# Reading an antibody interface on an RNA polymerase alpha domain

The surface in question is a short strand, the glycine-rich loop after it, and parts of the neighbouring helices. It belongs to an RNA polymerase alpha subunit C-terminal domain-containing protein from Microvirga, and the binder is an antibody Fv.

Target sequence: MPNHYQERWEGPIGGLRLPFAAWKCLQDEGIKTIDQLKAKADRLEKFVGIGPRLAHIIRQELARMEAAERQTSDEA

Starting design: VH: QVQLVQSGAEVKKPGASVKVSCKASGYTFDDYGISWVRQAPGQGIEWMGWIFIEYNFTNYAQKVQGRVTMTTDRSTSTAYMDLRSLRSDDTAVYYCARDDYRSSDGVTRFDPMNVWGQGTTVTVSS VL: DVVMTQSPLSLPVTLGQPASISCRSSQSLRRLIGNNYLNWFQQRPGQSPRRLIYKASNRASGVPDRFSGSGSGTDFTLKISRVEAEDVGFYYCMQDLQLPPTFGGGTKVEIK

Predicted starting complex, target first:
Amino acid sequence: MPNHYQERWEGPIGGLRLPFAAWKCLQDEGIKTIDQLKAKADRLEKFVGIGPRLAHIIRQELARMEAAERQTSDEA
Amino acid sequence: QVQLVQSGAEVKKPGASVKVSCKASGYTFDDYGISWVRQAPGQGIEWMGWIFIEYNFTNYAQKVQGRVTMTTDRSTSTAYMDLRSLRSDDTAVYYCARDDYRSSDGVTRFDPMNVWGQGTTVTVSS
Amino acid sequence: DVVMTQSPLSLPVTLGQPASISCRSSQSLRRLIGNNYLNWFQQRPGQSPRRLIYKASNRASGVPDRFSGSGSGTDFTLKISRVEAEDVGFYYCMQDLQLPPTFGGGTKVEIK
């Protein structure tokens, strides 16, 4: 039986592509910027509604975005 | 065709409330969000908040936090913005606009405010 | 909040001539390679806004090719290659990189 894929959404923090359930949990915790998210990235499972699966997805998206930004280097 | 049709003009006194409607047609209402913005006479555009309809998920601008409620009626494909404790500086044209933030199959549709309602003039006079 | 600053505030132009509008943000709007989270809107007199440009340089569907957007990071430009009478009105930039989305103060384009 094929798995139903939960759609991902980009925003309100641009560049992150997360399931809606993750976006709701992040908003409930007051996360509005990428830096706020990074500051709490190692404690995501403490957020209401974020289990290991959502935490993994969020951390993977952060890692993807950070890797892409390293490749572009500093472009003042 | 995608269309947002808003309710008619309102004249209110300070301290009252106003509820503006935004009826959607031509698309699957539940799959999108609605932003609300306003434009005071002779001034720019100010975002008031949004609602993502499927999840009844709202976020409000700090300036109106505590005075605004955004809701929907999914059976009529209609969004509502209720602004309470009106002040003279709430006089503005209020707009609804459709948001599409979906990403599927690796394609991102970061497409805010891609369709706008016609606007609703709210006048608050003492 | 990200502050968006437009210039000029008023831009009188002659029909058929080019027009250029500037928008600056208080922080970079660039995330990932090639993505700048800046939009341009047009508001004709007595009408609701419509989106012209998204992600700094992409024209929205149905927008004439005389409109173009450029820029990256904190500095962005909307250009109209040949102004037509129907281009009169206000133009607004908006950032949607982070909450809350914020608009520039607007630029009034008018025919001399």
């Amino acid at each position: 039986m094929p798995n139903h894929y939960q759609e991902r959404w980009e925003g309100p923090i641009g560049g992150l592509r997360l399931p809606f359930a993750a976006w709701k949990c992040l908003q409930d915790e007051g996360i509005k910027t990428i830096d706020q998210l990074k500051a709490k990235a190692d404690r995501l499972e403490k957020f209401v509604g974020i289990g290991p699966r959502l935490a993994h997805i969020i951390r993977q998206e952060l890692a993807r975005m950070e890797a892409a930004e390293r490749q572009t280097s500093d472009e003042a | 065709q995608v269309q947002l049709v808003q309710s008619g003009a309102e004249v209110k006194k300070p301290g009252a409330s106003v509820k503006v409607s935004c009826k959607a047609s031509g698309y699957t209402f539940d799959d999108y969000g609605i932003s609300w913005v306003r434009q005071a006479p002779g001034q720019g555009i100010e975002w008031m908040g949004w609602i993502f309809i499927e999840y009844n998920f709202t976020n409000y601008a700090q300036k109106v936090q505590g005075r605004v409620t955004m809701t929907t009626d999914r059976s009529t494909s209609t969004a509502y913005m209720d602004l309470r404790s009106l002040r003279s500086d709430d006089t503005a044209v209020y707009y609804c606009a459709r948001d599409d933030y979906r990403s599927s199959d690796g394609v991102t549709r970061f497409d805010p405010m891609n369709v706008w309602g016609q606007g609703t003039t709210v006048t608050v006079s003492s | 909040d990200v502050v968006m600053t437009q210039s000029p505030l008023s831009l009188p132009v002659t029909l058929g001539q080019p027009a250029s509008i500037s928008c600056r943000s208080s922080q970079s709007l660039r995330r990932l390679i090639g993505n700048n989270y800046l939009n341009w809107f047009q508001q004709r007199p007595g009408q609701s806004p419509r989106r012209l440009i998204y992600k700094a340089s992409n024209r929205a569907s149905g927008v004439p090719d005389r409109f173009s957007g450029s820029g990256s990071g904190t500095d962005f430009t909307l250009k109209i290659s040949r102004v037509e009478a129907e281009d009169v009105g206000f133009y607004y930039c908006m950032q949607d990189l982070q909450l809350p989305p914020t608009f520039g103060g607007g630029t009034k384009v008018e025919i001399k």

All structures and outcomes here are computed, and real binding may differ. Numbering is sequential along each chain, rather than following an antibody scheme. Binder residues carry VH or VL; unprefixed residues are the target's. Each variant is made from the baseline, the best design so far.

## 1. What comes of VH T108N with VL R31L?

The variant is predicted to bind worse. VH T108 in CDR-H3 only grazes E10, but VL R31 in CDR-L1 hydrogen-bonds to the G14 backbone and lies against G14, G15, I34 and M65. Leucine cannot make that bond, though either substitution could be responsible. No reliable pose emerges.

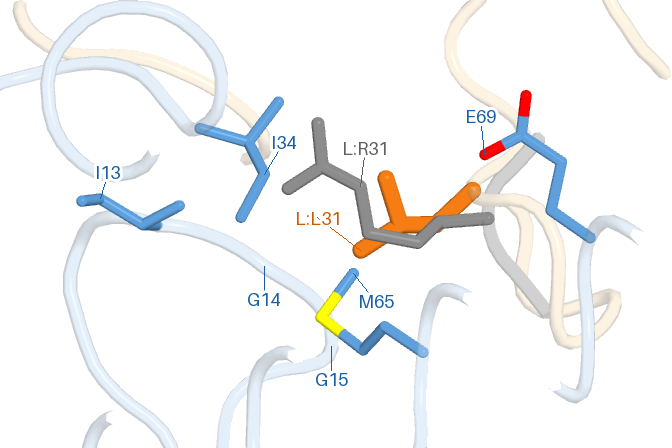
VL R31L near G14, I34 and M65, with the old side chain gray, the new one orange and target residues blue. In every panel, a dashed line is a polar contact in that particular model; some don't hold up in repeat predictions, and the text doesn't count them.

## 2. Can VL R31D stand alone?

It is predicted to be damaging, and the binder's placement becomes uncertain. Aspartate is short and negative, so it probably neither reaches I34 and M65 nor replaces arginine's hydrogen bond to G14.

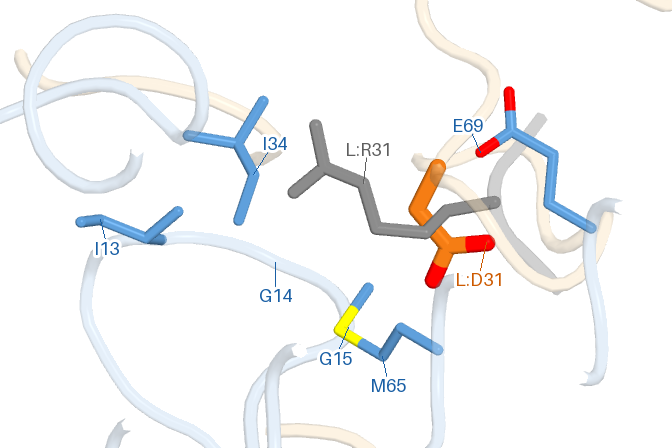
VL R31D near G14, I34 and M65.

## 3. How does VH F110L fare with VL L97R?

This is a poorer predicted binder, with no dependable pose. VH F110 loses the ring that rests on E10. VL L97 in CDR-L3 bonds to G14 backbone to backbone, which arginine could also do, so the contacts do not settle the cause.

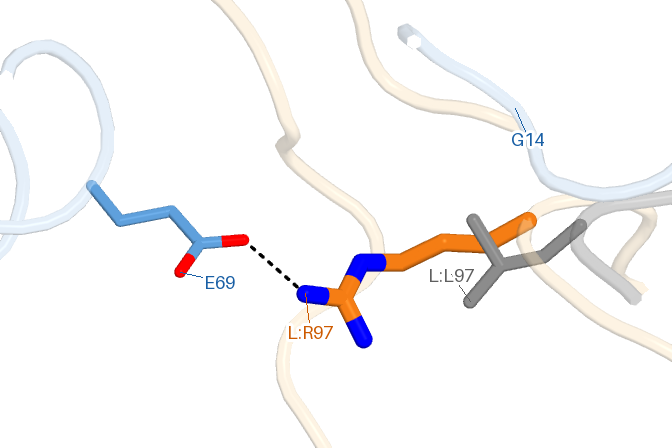
VL L97R near G14 and E69.

## 4. What does VH Y55N do?

The substitution is predicted to be damaging. This CDR-H2 tyrosine packs against the helical F20, and a small polar amide probably covers that ring poorly. The model cannot place the variant with confidence.

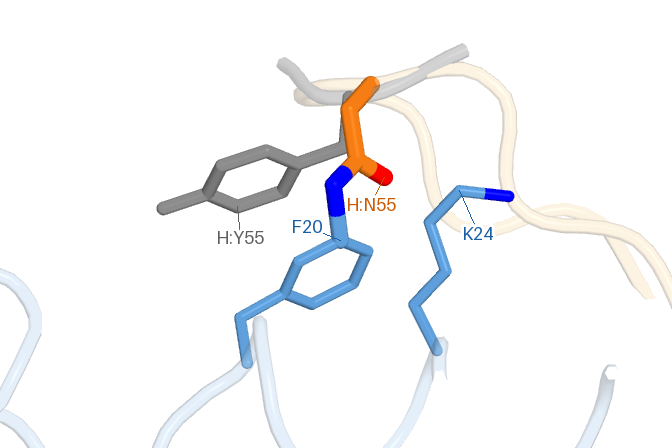
VH Y55N near F20 and K24.

## 5. What about VH D31E with VL L32G/Y37F?

Predicted binding is worse, and the pose is unresolved. VH D31 in CDR-H1 merely brushes W9. In CDR-L1, VL L32G removes a side chain lying on M65, while VL Y37F removes the hydroxyl that bonds to E10 and the G15 backbone. Either loss could matter.

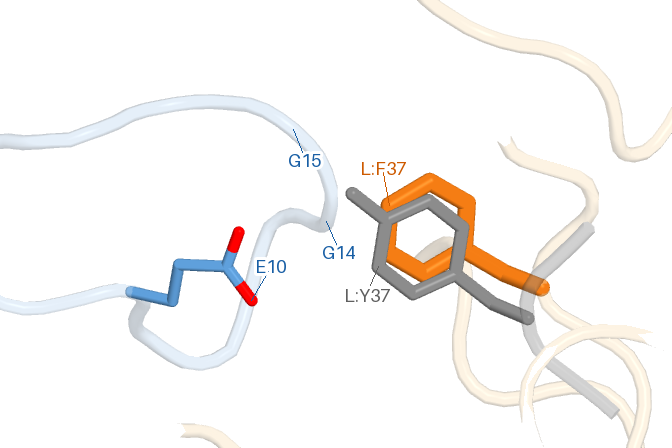
VL Y37F near E10, G14 and G15.

## 6. Where does VH Y101W with VL L32H/L99K lead?

It gives a poorer predicted binder that finds no convincing pose. VH Y101, which packs on W9 and pairs with the E10 backbone, grows bulkier. VL L32 and VL L99 turn polar where they meet the nonpolar M65 and P12, a plausible but untested cause.

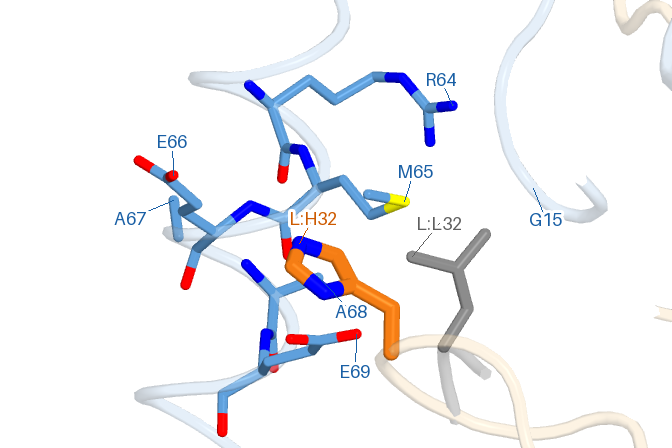
VL L32H near M65 and A68, overlaid on the baseline pose.

## 7. How do VH S103D/T108H and VL Q98S behave?

Together they are predicted to be damaging. Both VH positions skim the strand, where the new aspartate might repel E10, and VL Q98S shortens a side chain resting on T33. Without a trustworthy pose, these remain guesses.

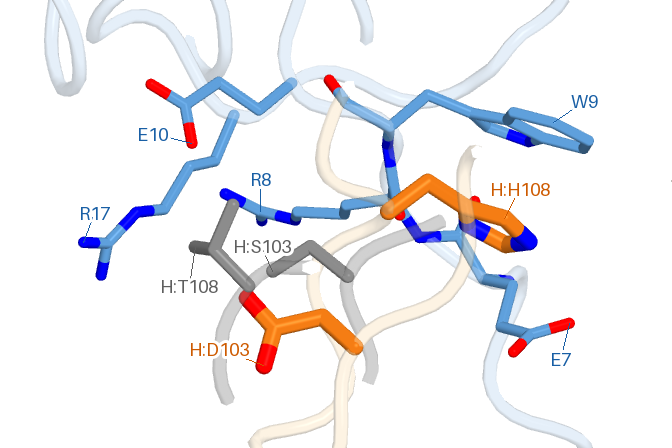
VH S103D/T108H near R8, W9 and E10, overlaid on the baseline pose.

## 8. Does VL R31T suit this site?

It is predicted to bind worse, without a settled pose. Threonine can donate a hydrogen bond but, like leucine and aspartate, lacks arginine's reach and charge, which the surface around G14, I34 and M65 seems to need.

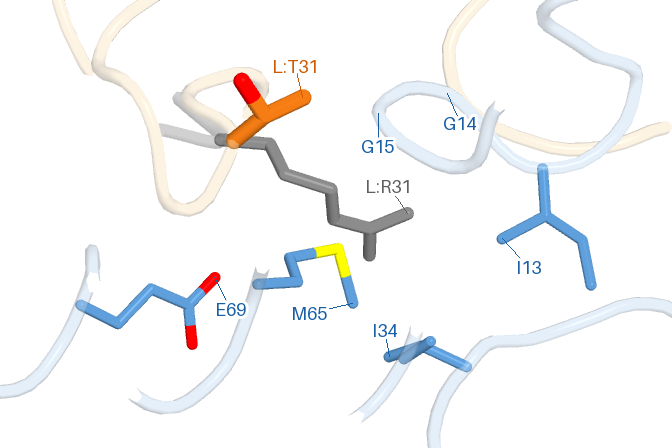
VL R31T near G14, I34 and M65, overlaid on the baseline pose.

## 9. What happens with VH T108I/R109Y?

The pair is predicted to be advantageous and becomes the baseline. Where threonine hardly reached E10, VH I108 packs on E7 and W9 and forms backbone hydrogen bonds with R8 and E10. VH Y109 lies against E10, whereas the arginine had no stable contact. VH V107 also gains R8, and VH Y55 gains H4.

CDR-H3 now seems to pair with the target's strand. Isoleucine favors extended backbones and offers more nonpolar surface than threonine, asparagine or histidine, though the credit belongs to both substitutions jointly.

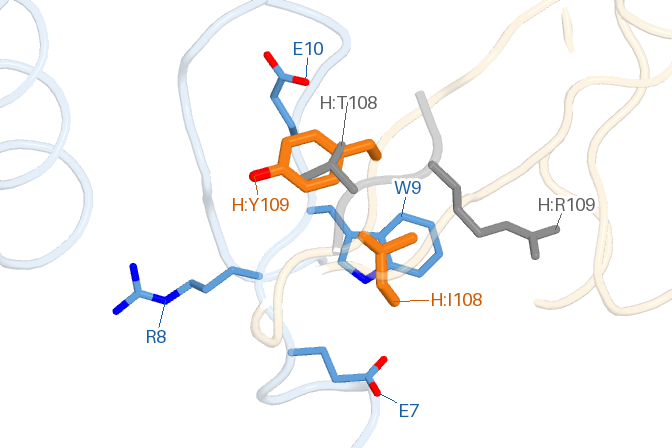
VH T108I/R109Y near E7, R8, W9 and E10, with the old binder overlaid on the new pose.

## 10. How does VL R31D fare on this baseline?

It is predicted to bind far worse, with no credible pose. Besides contacting G14, I34 and M65, the arginine now forms a salt bridge with E69. Aspartate would presumably turn that attraction into repulsion.

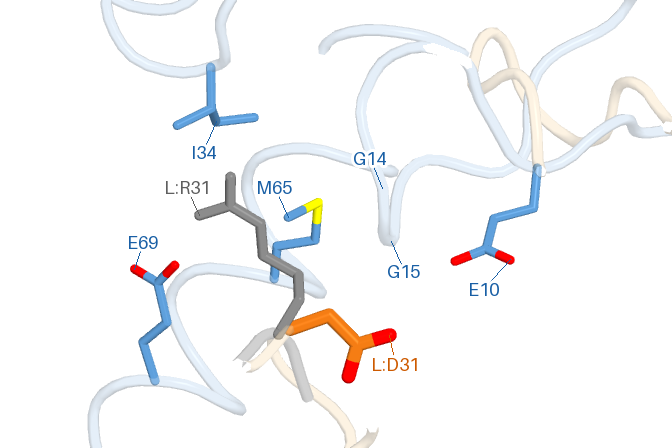
VL R31D near G14, M65 and E69, overlaid on the baseline pose.

## 11. What follows from VH F57H/G106D?

The result is a much poorer predicted binder whose position is uncertain. VH F57 spans F20, K24 and Q27 on one helix, which the smaller, more polar histidine may cover less well. VH G106 only skims R8, but losing glycine could strain CDR-H3.

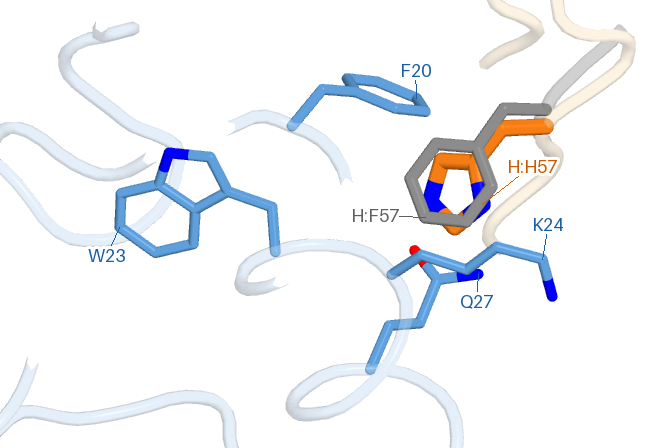
VH F57H near F20, K24 and Q27, overlaid on the baseline pose.

## 12. What do VH N59D and VL L97I/P101L bring?

This variant is a better predicted binder, and all its substitutions carry forward. VH D59 keeps the hydrogen bond to Q27 and VL I97 the backbone bond to G14, though each loses packing on its partner. VL position 101 has no lasting target contact before or after.

Elsewhere, VH F52 gains W9, VH Y55 trades W9 for a bond to the Y5 backbone, and VL I33 reaches Q71. VL L32 leaves M65, and VL L99 loses a backbone bond to K32. These mixed changes do not clearly explain the gain.

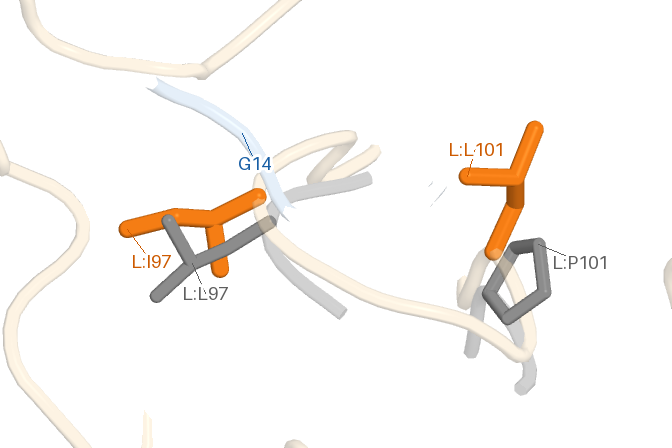
VL L97I/P101L with the target's G14.

## 13. What is the effect of VH F52Y/Y109F?

It is predicted to be severely damaging. VH Y52 keeps F20 but loses W9, and VH Y55 lets go of Y5, while VH F109 still rests on E10. The added hydroxyl may fit poorly among the target's rings, although the removed one could matter too.

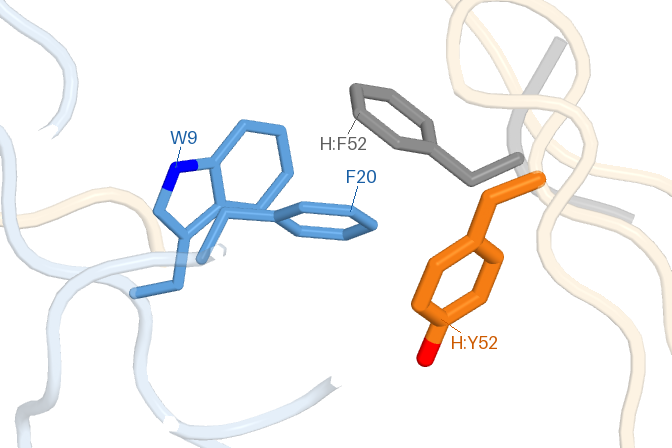
VH F52Y near W9 and F20.

## 14. And VH F52V?

It is predicted to bind better and becomes the baseline. Valine gives up F20 but keeps W9, and VH Y55 loses its bond to Y5. In return, VH W50 reaches W9, while VH F110 pairs with the E10 backbone and packs on G11. A compact side chain apparently lets its neighbours settle closer than phenylalanine or tyrosine allows.

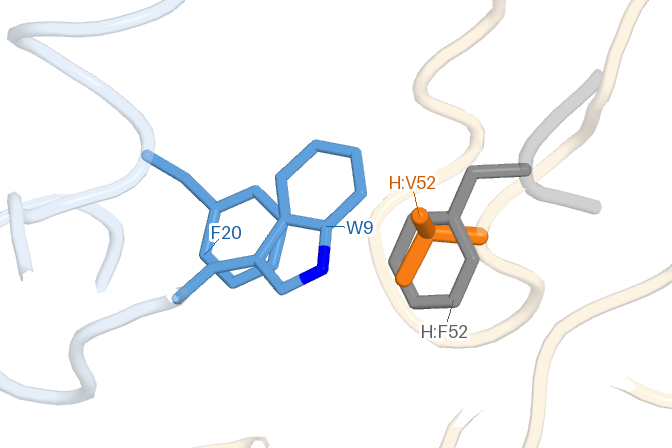
VH F52V near W9 and F20.

## 15. How does VH Y55P compare?

It is a far poorer predicted binder. Proline still touches F20 and exchanges H4 for Y5, but VH W50 loses W9 and VH F110 loses G11. Its rigid backbone may distort CDR-H2; together with the asparagine result, this suggests that a large ring suits the position.

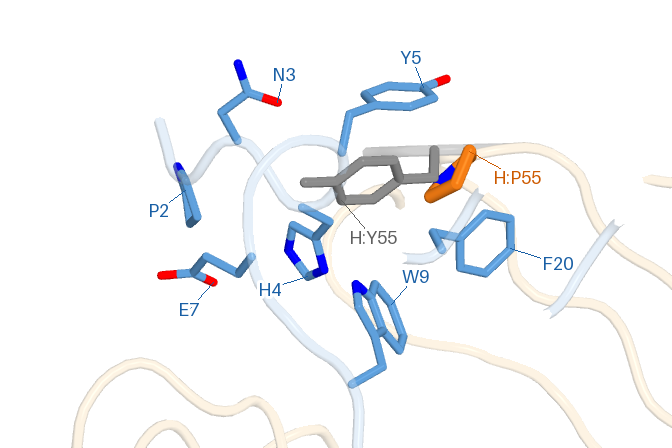
VH Y55P near H4, Y5 and F20.

## 16. What does VH R102Y/V107Q yield?

Predicted binding is much worse, and no pose is secure. VH R102, initially salt-bridged to E7, has no persistent contact in this baseline. VH V107 packs on R8 and R17, and glutamine may support that stretch less well than strand-favoring valine. Neither change is tested alone.

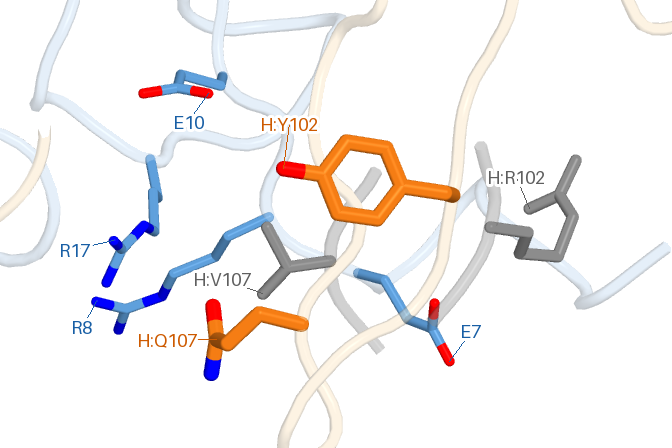
VH R102Y/V107Q near E7, R8 and R17.

## 17. What of VH D59N with VL I97L/L99V?

The combination is predicted to be strongly damaging, and the binder shifts. VH N59 loses the hydrogen bond to Q27. VL L97 keeps its bond to G14, and VL V99 keeps P12 while adding a backbone bond to it. However, VH W50 and VH V52 leave W9, and VH F110 unpairs from E10. The local gain seems outweighed by these losses along the strand.

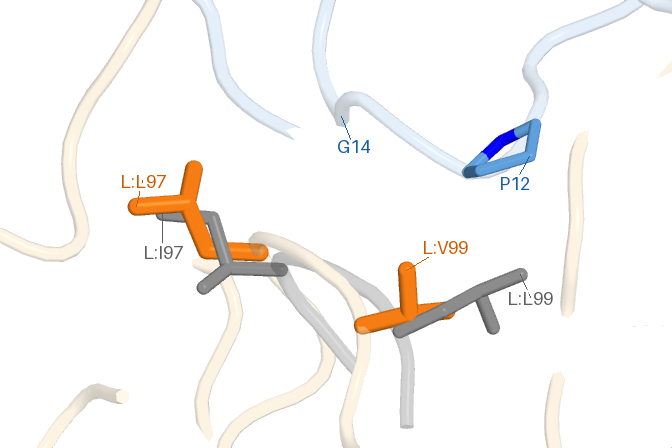
VL I97L/L99V near P12 and G14.

## 18. How do VH R102G/I108T and VL R31D turn out?

They are predicted to bind far worse, leaving no reliable pose. VH R102G removes no stable contact, but VH I108T replaces the residue seated along E7 to E10. VL R31D removes the arginine at G14, I34 and M65, a change already predicted to be damaging alone.

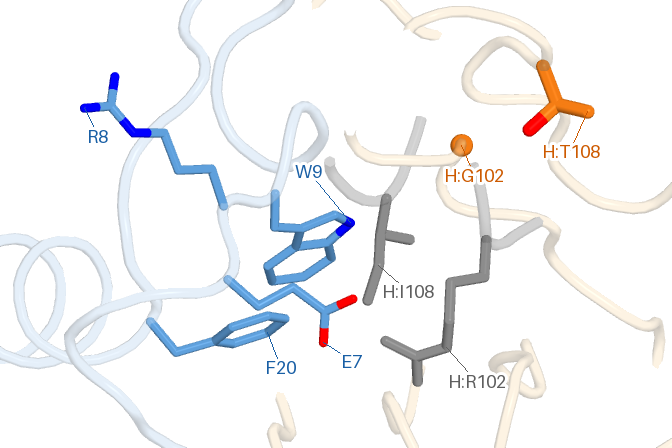
VH R102G/I108T near E7, R8 and W9, overlaid on the baseline pose.

## What does this target want?

The best design is variant 14, carrying VH F52V/N59D/T108I/R109Y and VL L97I/P101L. It is predicted to bind far better than the start, with a confidently modelled interface.

Final design: VH: QVQLVQSGAEVKKPGASVKVSCKASGYTFDDYGISWVRQAPGQGIEWMGWIVIEYNFTDYAQKVQGRVTMTTDRSTSTAYMDLRSLRSDDTAVYYCARDDYRSSDGVIYFDPMNVWGQGTTVTVSS VL: DVVMTQSPLSLPVTLGQPASISCRSSQSLRRLIGNNYLNWFQQRPGQSPRRLIYKASNRASGVPDRFSGSGSGTDFTLKISRVEAEDVGFYYCMQDIQLPLTFGGGTKVEIK

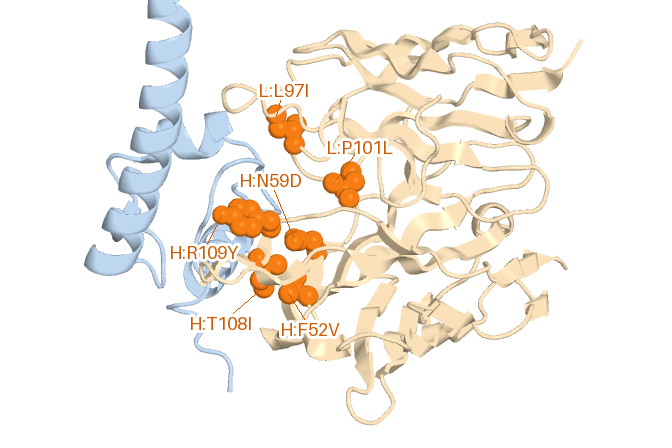
The whole final complex, with the target pale blue, the binder pale orange and side chains that differ from the start as orange spheres.

The predictions favor a CDR-H3 that pairs its backbone with R8 and E10, with branched nonpolar residues at VH 107 and 108 and aromatics at VH 109 and 110. Around W9, they favor a compact valine at VH 52 beside VH W50. F20 and its helix appear to want rings at VH 55 and 57, with VH D59 hydrogen-bonding to Q27.

On the VL side, the clearest preference is a long, positive arginine at VL 31, reaching G14, I34 and M65. The favored design also keeps the VL Y37 hydroxyl for E10 and G15, the VL I97 backbone against G14, and leucines at VL 32 and 99 over M65 and P12, although these were only changed in combinations.

The predictions argue against short or acidic residues at VL 31, asparagine or proline at VH 55, and bulky rings at VH 52.